Interviewer: A tryptophan sits in a loop near the start of our target, a DUF982 domain-containing protein from an unclassified Mesorhizobium. What are we working with?

The target: MNEGWFAKPVSIAVGFTGEIRNVSSARQAMIILDHHWPDEGTAKYVEARHSCLDVLHGTKAADIAREAFAAAAREARILVE

The starting nanobody: QVQLQESGGGVVGPGGSLRLACAFSGRTDAIDFIAWFRQTPGEERDFVAAIERSTGSTSYGDFVEGRFTITRDNAKNTVNLQMNFLKPEDTADYYCAAIIFLSEVDAIRYWGQGTQVTVSS

Folding the sequences together gives this model.
Amino acid sequence: MNEGWFAKPVSIAVGFTGEIRNVSSARQAMIILDHHWPDEGTAKYVEARHSCLDVLHGTKAADIAREAFAAAAREARILVE
Amino acid sequence: QVQLQESGGGVVGPGGSLRLACAFSGRTDAIDFIAWFRQTPGEERDFVAAIERSTGSTSYGDFVEGRFTITRDNAKNTVNLQMNFLKPEDTADYYCAAIIFLSEVDAIRYWGQGTQVTVSS
Repeated sequence: MNEGWFAKPVSIAVGFTGEIRNVSSARQAMIILDHHWPDEGTAKYVEARHSCLDVLHGTKAADIAREAFAAAAREARILVE
Repeated sequence: QVQLQESGGGVVGPGGSLRLACAFSGRTDAIDFIAWFRQTPGEERDFVAAIERSTGSTSYGDFVEGRFTITRDNAKNTVNLQMNFLKPEDTADYYCAAIIFLSEVDAIRYWGQGTQVTVSS
């Protein structure tokens, strides 16, 4: 099973409490995108989800998905820089 | 709290082999994965290999192309990276990391100090 380890975690603020999560892989990112995402209707959300899925299937480098996930998180205003 | 120490780095010619070791101590029962990353100056770290502590399941970065093998020795709390057919492009600082999942969406990483691998042309 491909975990899709990021070279560098992406930190995000999750839920109405704003708890910080250090998302370390495409698998973890996929769980966030599927279950904890504030706005699933944007192009960057869709791109991030597709990129993470490609990593889990072994057809994309993990850090490409990392950048797409970080960009979506920045748009959603949950990225912790 | 997990402490990690890498060893086994050095200088080797193209096509040569090196065996890196990562010794870890502290809350070792909490570790979910041990992974190797590498970094050249001025660049982002690259994922090299990981092994799951509980299952022994392994994964490798694409550039490894079957040349490296990660193994564990649970009795000695060590993880080894056997590197064969080394290329000049493999020259980097190699870091081991202990990864502990706090939840299915959150993990902590503990890093070692690194060991230099130089493949001279």

Designer: That tryptophan is target W5, surrounded by nanobody F33, F47, I99 and F101. The nanobody's CDR3 loop also meets a target strand at R21 and N22 and a helix at I31 and I32. Numbering runs sequentially along each chain, without an antibody scheme. Every structure and outcome here is computed, and nothing is measured.

Interviewer: Substitutions are always in the nanobody, and each mutant faces the incumbent, the best design so far. Take F33→W and E104→F. F33, in CDR1, touches target W5, and E104, in CDR3, touches target I31.

Designer: The mutant scores below the starting design. Its placement on the target is uncertain, so contacts cannot tell us which larger side chain matters.

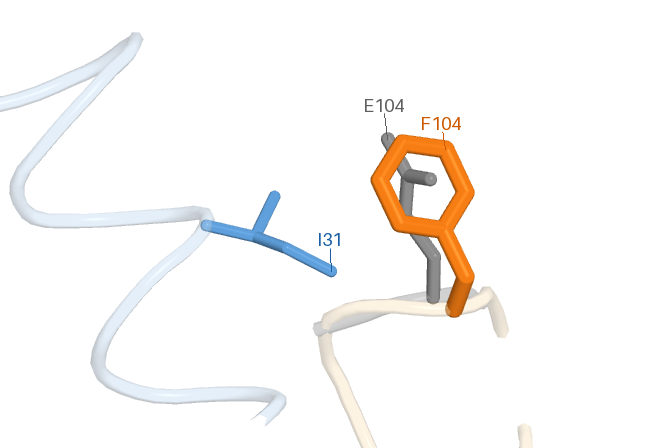
E104→F beside target I31; close-ups show old side chains in gray, new ones in orange and target residues in blue. Dashes in these pictures mark polar contacts in a single prediction; some don't hold up in repeat predictions, and the text doesn't count them.

Interviewer: What about F33→W with D106→S? D106, in CDR3, lies against target R21 and hydrogen-bonds to the backbone of target N22.

Designer: Predicted binding is weaker, and no reliable arrangement emerges. Serine gives up a negative charge near the arginine, but either substitution could be responsible.

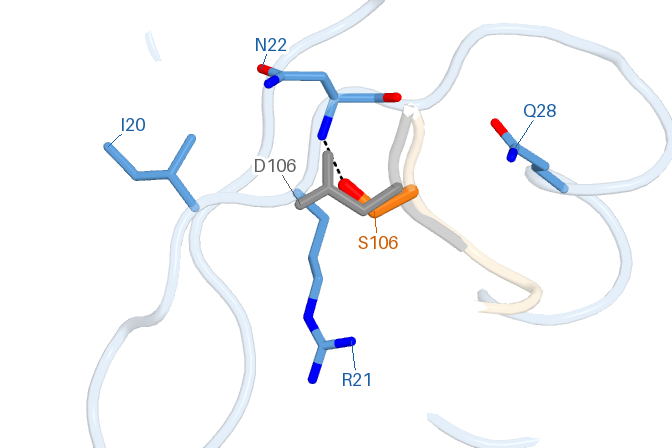
D106→S with target R21, N22 and Q28.

Interviewer: Consider V105→T and R109→L, both in CDR3. V105 nestles among target R21, I31 and I32, while R109 touches target P9 and hydrogen-bonds to the backbone at F6, A7 and S24.

Designer: The pair is predicted to be damaging. Leucine cannot make arginine's side-chain hydrogen bonds, but without a trustworthy structure the cause stays open.

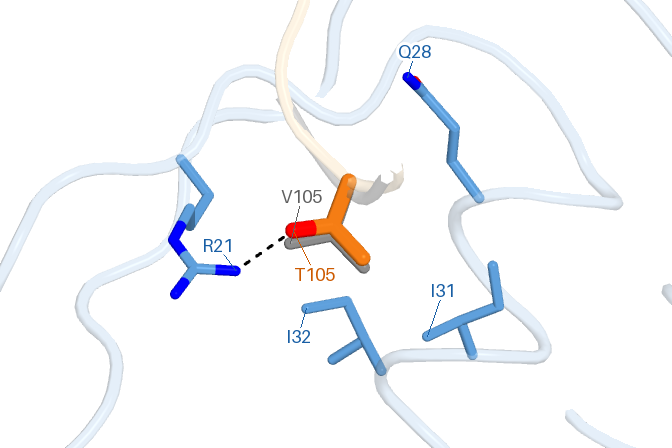
V105→T with target R21, I31 and I32.

Interviewer: And F33→L with E104→I, at the contacts with target W5 and I31?

Designer: That is predicted to diminish binding. The complex is poorly defined, though evidently an isoleucine near the target's isoleucine is no guarantee of a gain.

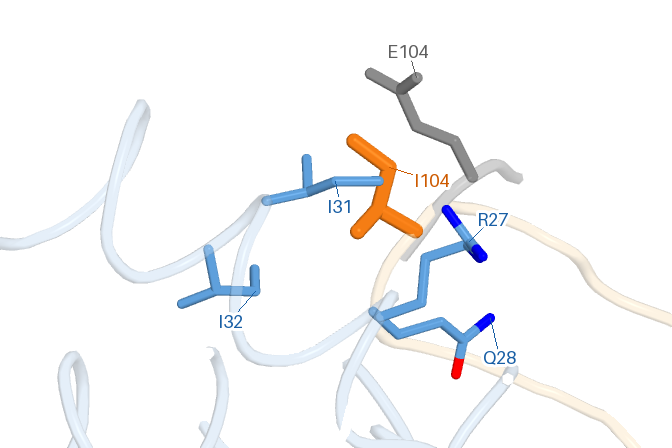
E104→I, overlaid on the incumbent's pose, with target Q28, I31 and I32.

Interviewer: Suppose E104→D shortens the acid beside target I31, while D106→S replaces the one beside R21 and N22.

Designer: It scores below the incumbent. The docking is unresolved, so I cannot separate lost reach from lost charge.

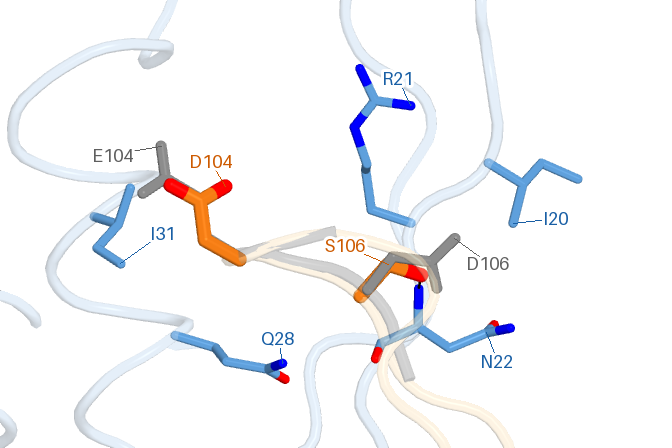
D106→S and E104→D with target R21, N22 and I31.

Interviewer: I99, in CDR3, rests against target W5. What does I99→F do, together with D106→T at the target strand?

Designer: They are predicted to destabilize the complex. A bulkier ring or a branched side chain might fit poorly, but there is no dependable geometry to check.

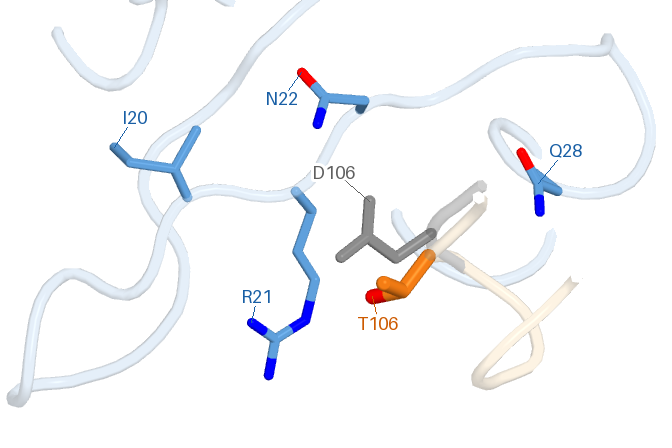
D106→T, overlaid on the incumbent's pose, with target R21 and N22.

Interviewer: How about F101→Q and V105→F? In CDR3, F101 leans on target W5, and V105 on R21, I31 and I32.

Designer: Predicted binding is weaker, with the orientation in doubt. Glutamine may be too polar for the tryptophan, or phenylalanine too large for valine's space.

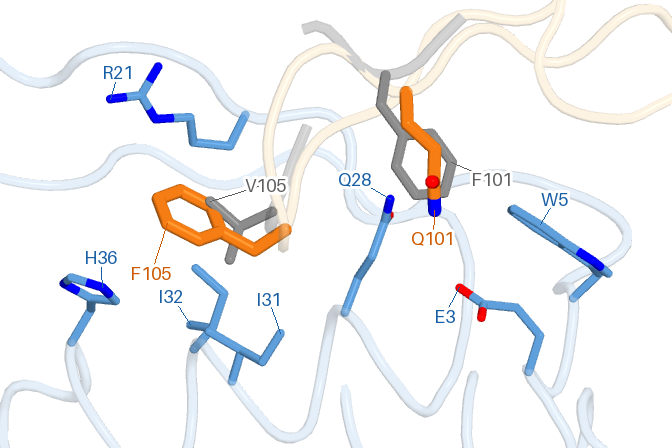
V105→F and F101→Q with target W5, R21, I31 and I32.

Interviewer: At those same contacts, what about F101→L and V105→T?

Designer: This mutant scores far above the starting design and becomes the incumbent, carrying both substitutions forward. T105 hydrogen-bonds to target R21 while still touching I31 and I32. L101 only grazes target W5 and Q28, and framework F37 gains contact with target F6. Threonine has roughly valine's shape plus a hydroxyl, which plausibly suits this partly polar, partly greasy spot. Yet V105→T also appeared in a losing pair, so it cannot take sole credit.

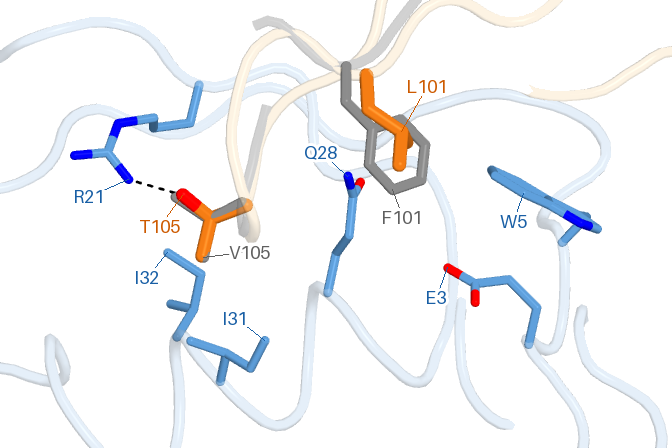
V105→T and F101→L with target W5, R21, I31 and I32.

Interviewer: Take R53→L and T105→V. R53, in CDR2, has no lasting target contact, and T105 has that hydrogen bond to R21.

Designer: The combination is predicted to diminish binding. V105 touches target R21, I31 and I32 without the hydrogen bond, F37 loses target F6, and L53 makes no consistent contact. That supports a role for the hydroxyl, although R53→L could act indirectly.

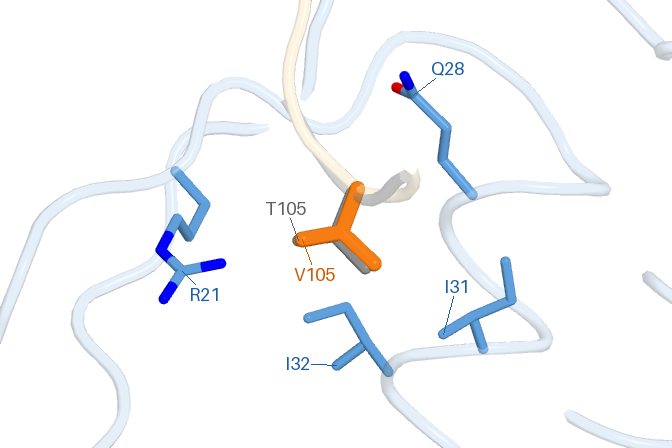
T105→V with target R21, I31 and I32.

Interviewer: And S59→P with D106→Y? S59, in CDR2, has no regular partner on the target, while D106 holds R21 and N22.

Designer: Predicted binding is much weaker, and the nanobody finds no clear position. Tyrosine may crowd the target strand, or proline may distort the nanobody's backbone.

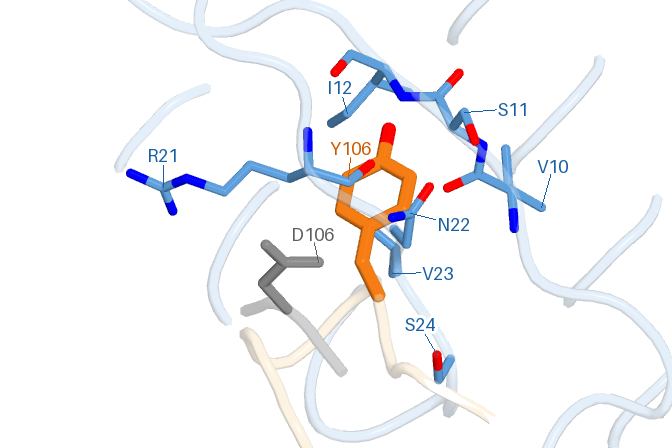
D106→Y, overlaid on the incumbent's pose, with target R21, N22 and V23.

Interviewer: I99→R and E104→K put positive charges at the contacts with target W5 and I31. How do they fare?

Designer: They are predicted to be severely damaging. With no credible placement, I can only suggest that charge is costly within the hydrophobic cluster around W5, or that lysine is unwelcome near target R21.

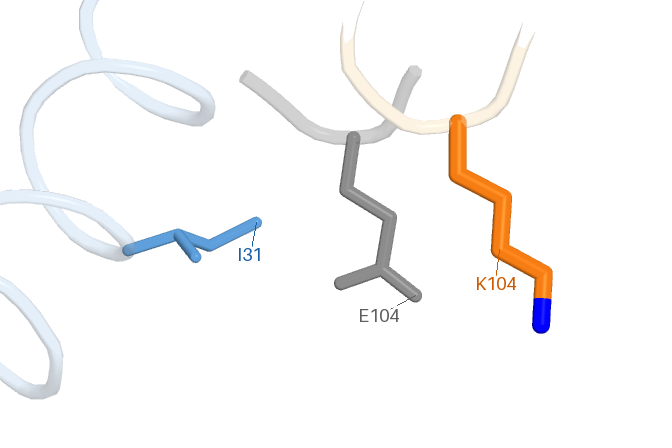
E104→K, overlaid on the incumbent's pose, beside target I31.

Interviewer: Consider L101→F and A107→P. L101 brushes target W5 and Q28, and A107, in CDR3, shares a backbone hydrogen bond with target N22.

Designer: The mutant scores far below the incumbent, and its binding mode is uncertain. Proline lacks a backbone NH and restricts the chain, so it could disrupt that pairing. The restored phenylalanine may contribute too.

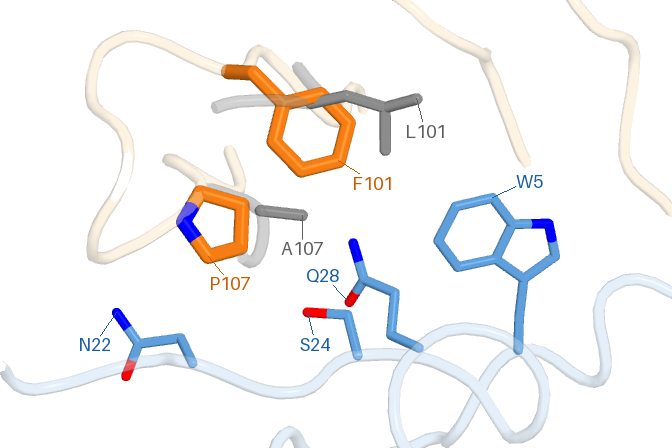
L101→F and A107→P, overlaid on the incumbent's pose, with target W5, N22 and S24.

Interviewer: What about D106→S with R109→L? D106 still meets target R21 and N22, and R109 bonds to the backbone at F6, A7 and S24.

Designer: Together they are predicted to stabilize the complex, and both enter the incumbent. S106 keeps aspartate's contacts and adds a hydrogen bond from its backbone to target Q28. L109 merely skims target F6 and S24. Meanwhile, A107's backbone bonds to target S24, and framework E44 forms a salt bridge with target K8 and touches D63. Perhaps the smaller residues let the nanobody settle differently. Each appeared in losing mutants earlier, so context seems to matter.

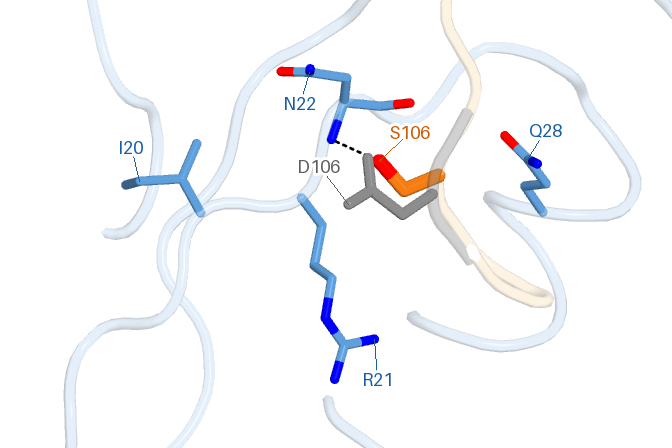
D106→S with target R21, N22 and Q28.

Interviewer: Then S106→R and A107→M? S106 engages target R21, N22 and Q28, and A107's backbone bonds to N22 and S24.

Designer: These are predicted to diminish binding sharply. No firm structure results, but long side chains could obstruct the close approach of the backbones, and arginine could repel target R21.

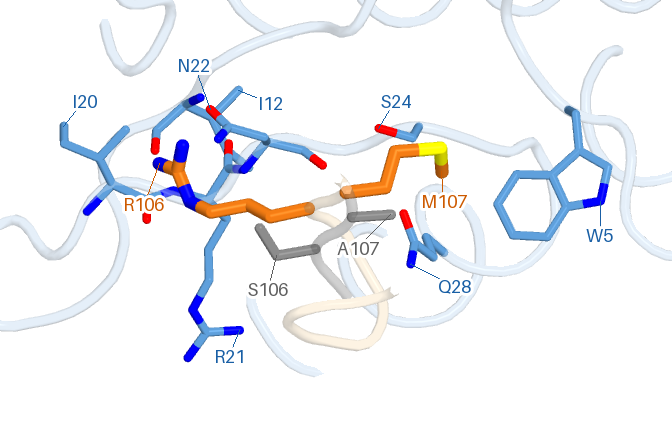
A107→M and S106→R, overlaid on the incumbent's pose, with target R21, N22 and S24.

Interviewer: S103, in CDR3, lightly touches target Q28. What happens with S103→G, plus S106→K at the strand contact?

Designer: Predicted binding is far weaker, with an ill-defined interface. Lysine would also put a long, positive side chain near target R21, while glycine might loosen the loop.

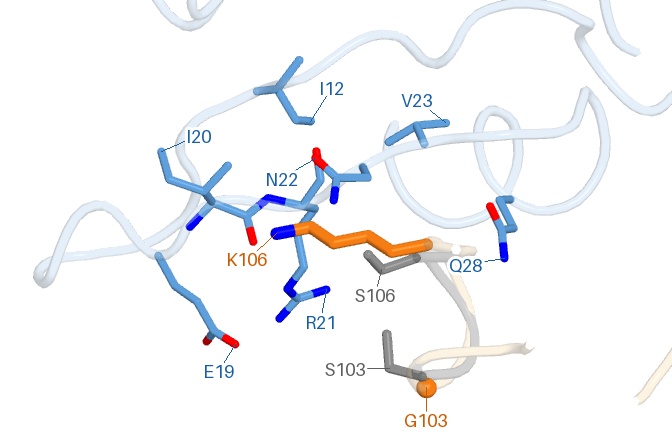
S106→K and S103→G with target R21, N22 and Q28, overlaid on the incumbent's pose.

Interviewer: In CDR2, A50 just reaches target W5, and S59 now skims target M1 and N2. What of A50→L and S59→T?

Designer: That mutant scores below the incumbent. L50 still only grazes W5, and T59 has no persistent contact. Framework W111 gains a hydrogen bond to the backbone of target A7, but F37 loses target F6 and A7, and E44 loses its salt bridge. The added bulk may shift the framework away from that loop.

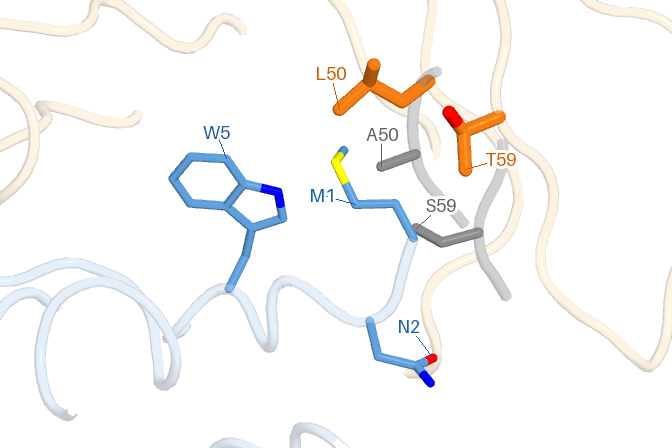
A50→L and S59→T with target M1, N2 and W5.

Interviewer: Take D29→P and F33→W, in CDR1. D29 makes no sustained target contact, and F33 lies against W5.

Designer: The pair is predicted to be advantageous and joins the incumbent. W33 covers target E3 as well as W5, while P29 has no stable contact. Nanobody S59 hydrogen-bonds to target N2 and the backbone of E3, and the backbone of nanobody Y60 bonds to N2, although E104 leaves target I31. The broader ring may help organize the target's N-terminus, and proline may stiffen CDR1. F33→W lost in earlier pairings, so any benefit probably depends on its surroundings.

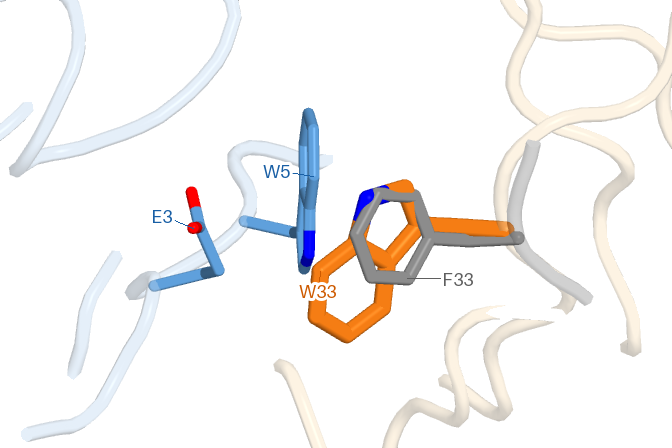
F33→W with target E3 and W5.

Interviewer: And I99→L with A107→N? I99 contacts target W5, and A107 bonds through its backbone to N22 and S24.

Designer: They are predicted to destabilize the complex greatly, leaving the pose unreliable. Leucine's different branching may fit W5 poorly, or asparagine may crowd the backbone pairing.

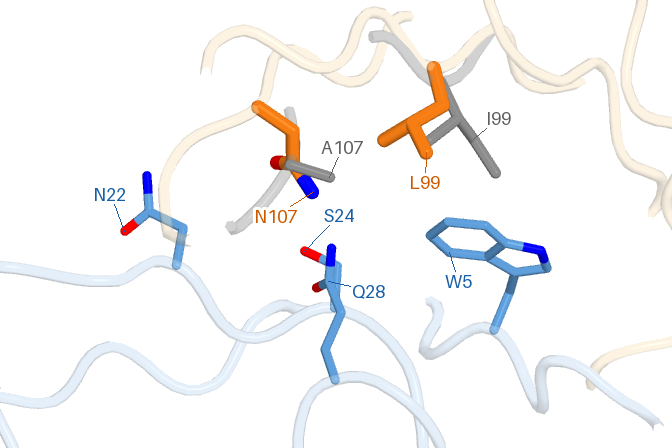
A107→N and I99→L, overlaid on the incumbent's pose, with target W5, N22 and S24.

Interviewer: What about L102→S and S106→T? L102, in CDR3, brushes target N22, while S106 touches R21 and N22 and bonds to the N22 backbone.

Designer: The mutant scores far below the incumbent. T106 touches N22 but loses the hydrogen bond and R21, and S102 keeps no regular contact. E104 regains target I31, but nanobody E44 and D62 lose target D63 and T59, respectively. Threonine's extra methyl may misalign the hydroxyl, or L102 may have been supporting the loop.

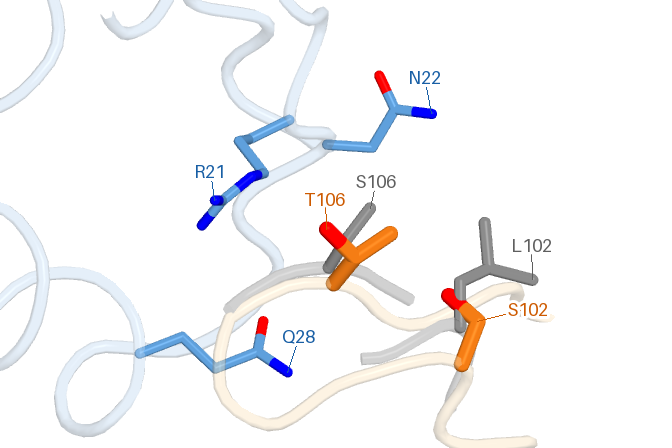
S106→T and L102→S with target R21, N22 and Q28.

Interviewer: Which design is best overall?

Designer: The one carrying D29→P, F33→W, F101→L, V105→T, D106→S and R109→L. It scores far above the start, with a confidently predicted interface.

Its sequence: QVQLQESGGGVVGPGGSLRLACAFSGRTPAIDWIAWFRQTPGEERDFVAAIERSTGSTSYGDFVEGRFTITRDNAKNTVNLQMNFLKPEDTADYYCAAIILLSETSAILYWGQGTQVTVSS

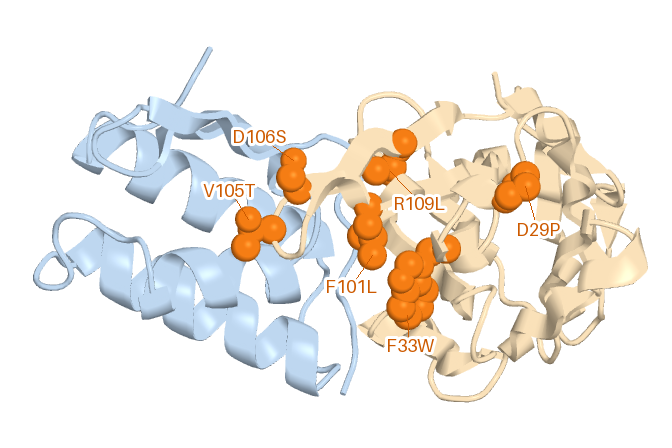
The whole final complex, with the target pale blue, the nanobody pale orange and side chains that differ from the start as orange spheres.

Interviewer: So what does this target want from a binder?

Designer: The predictions favor an aromatic and aliphatic cradle for target W5, here nanobody W33, F37, F47, I99 and L101. Nanobody S59 and the Y60 backbone supply hydrogen bonds to the target's N-terminus, and W111 rests against target A7.

In CDR3, they favor threonine at 105, pairing a hydroxyl for target R21 with a nonpolar surface for I31 and I32. They also favor small residues at 106 and 107, serine and alanine, which hydrogen-bond to target N22, with alanine's backbone also reaching S24.

They disfavor mutants with bulk or positive charge at 106, proline or larger residues at 107, replacements for I99, or extra bulk at 50 and 59. Because every substitution came with a partner, these preferences describe combinations more securely than single residues.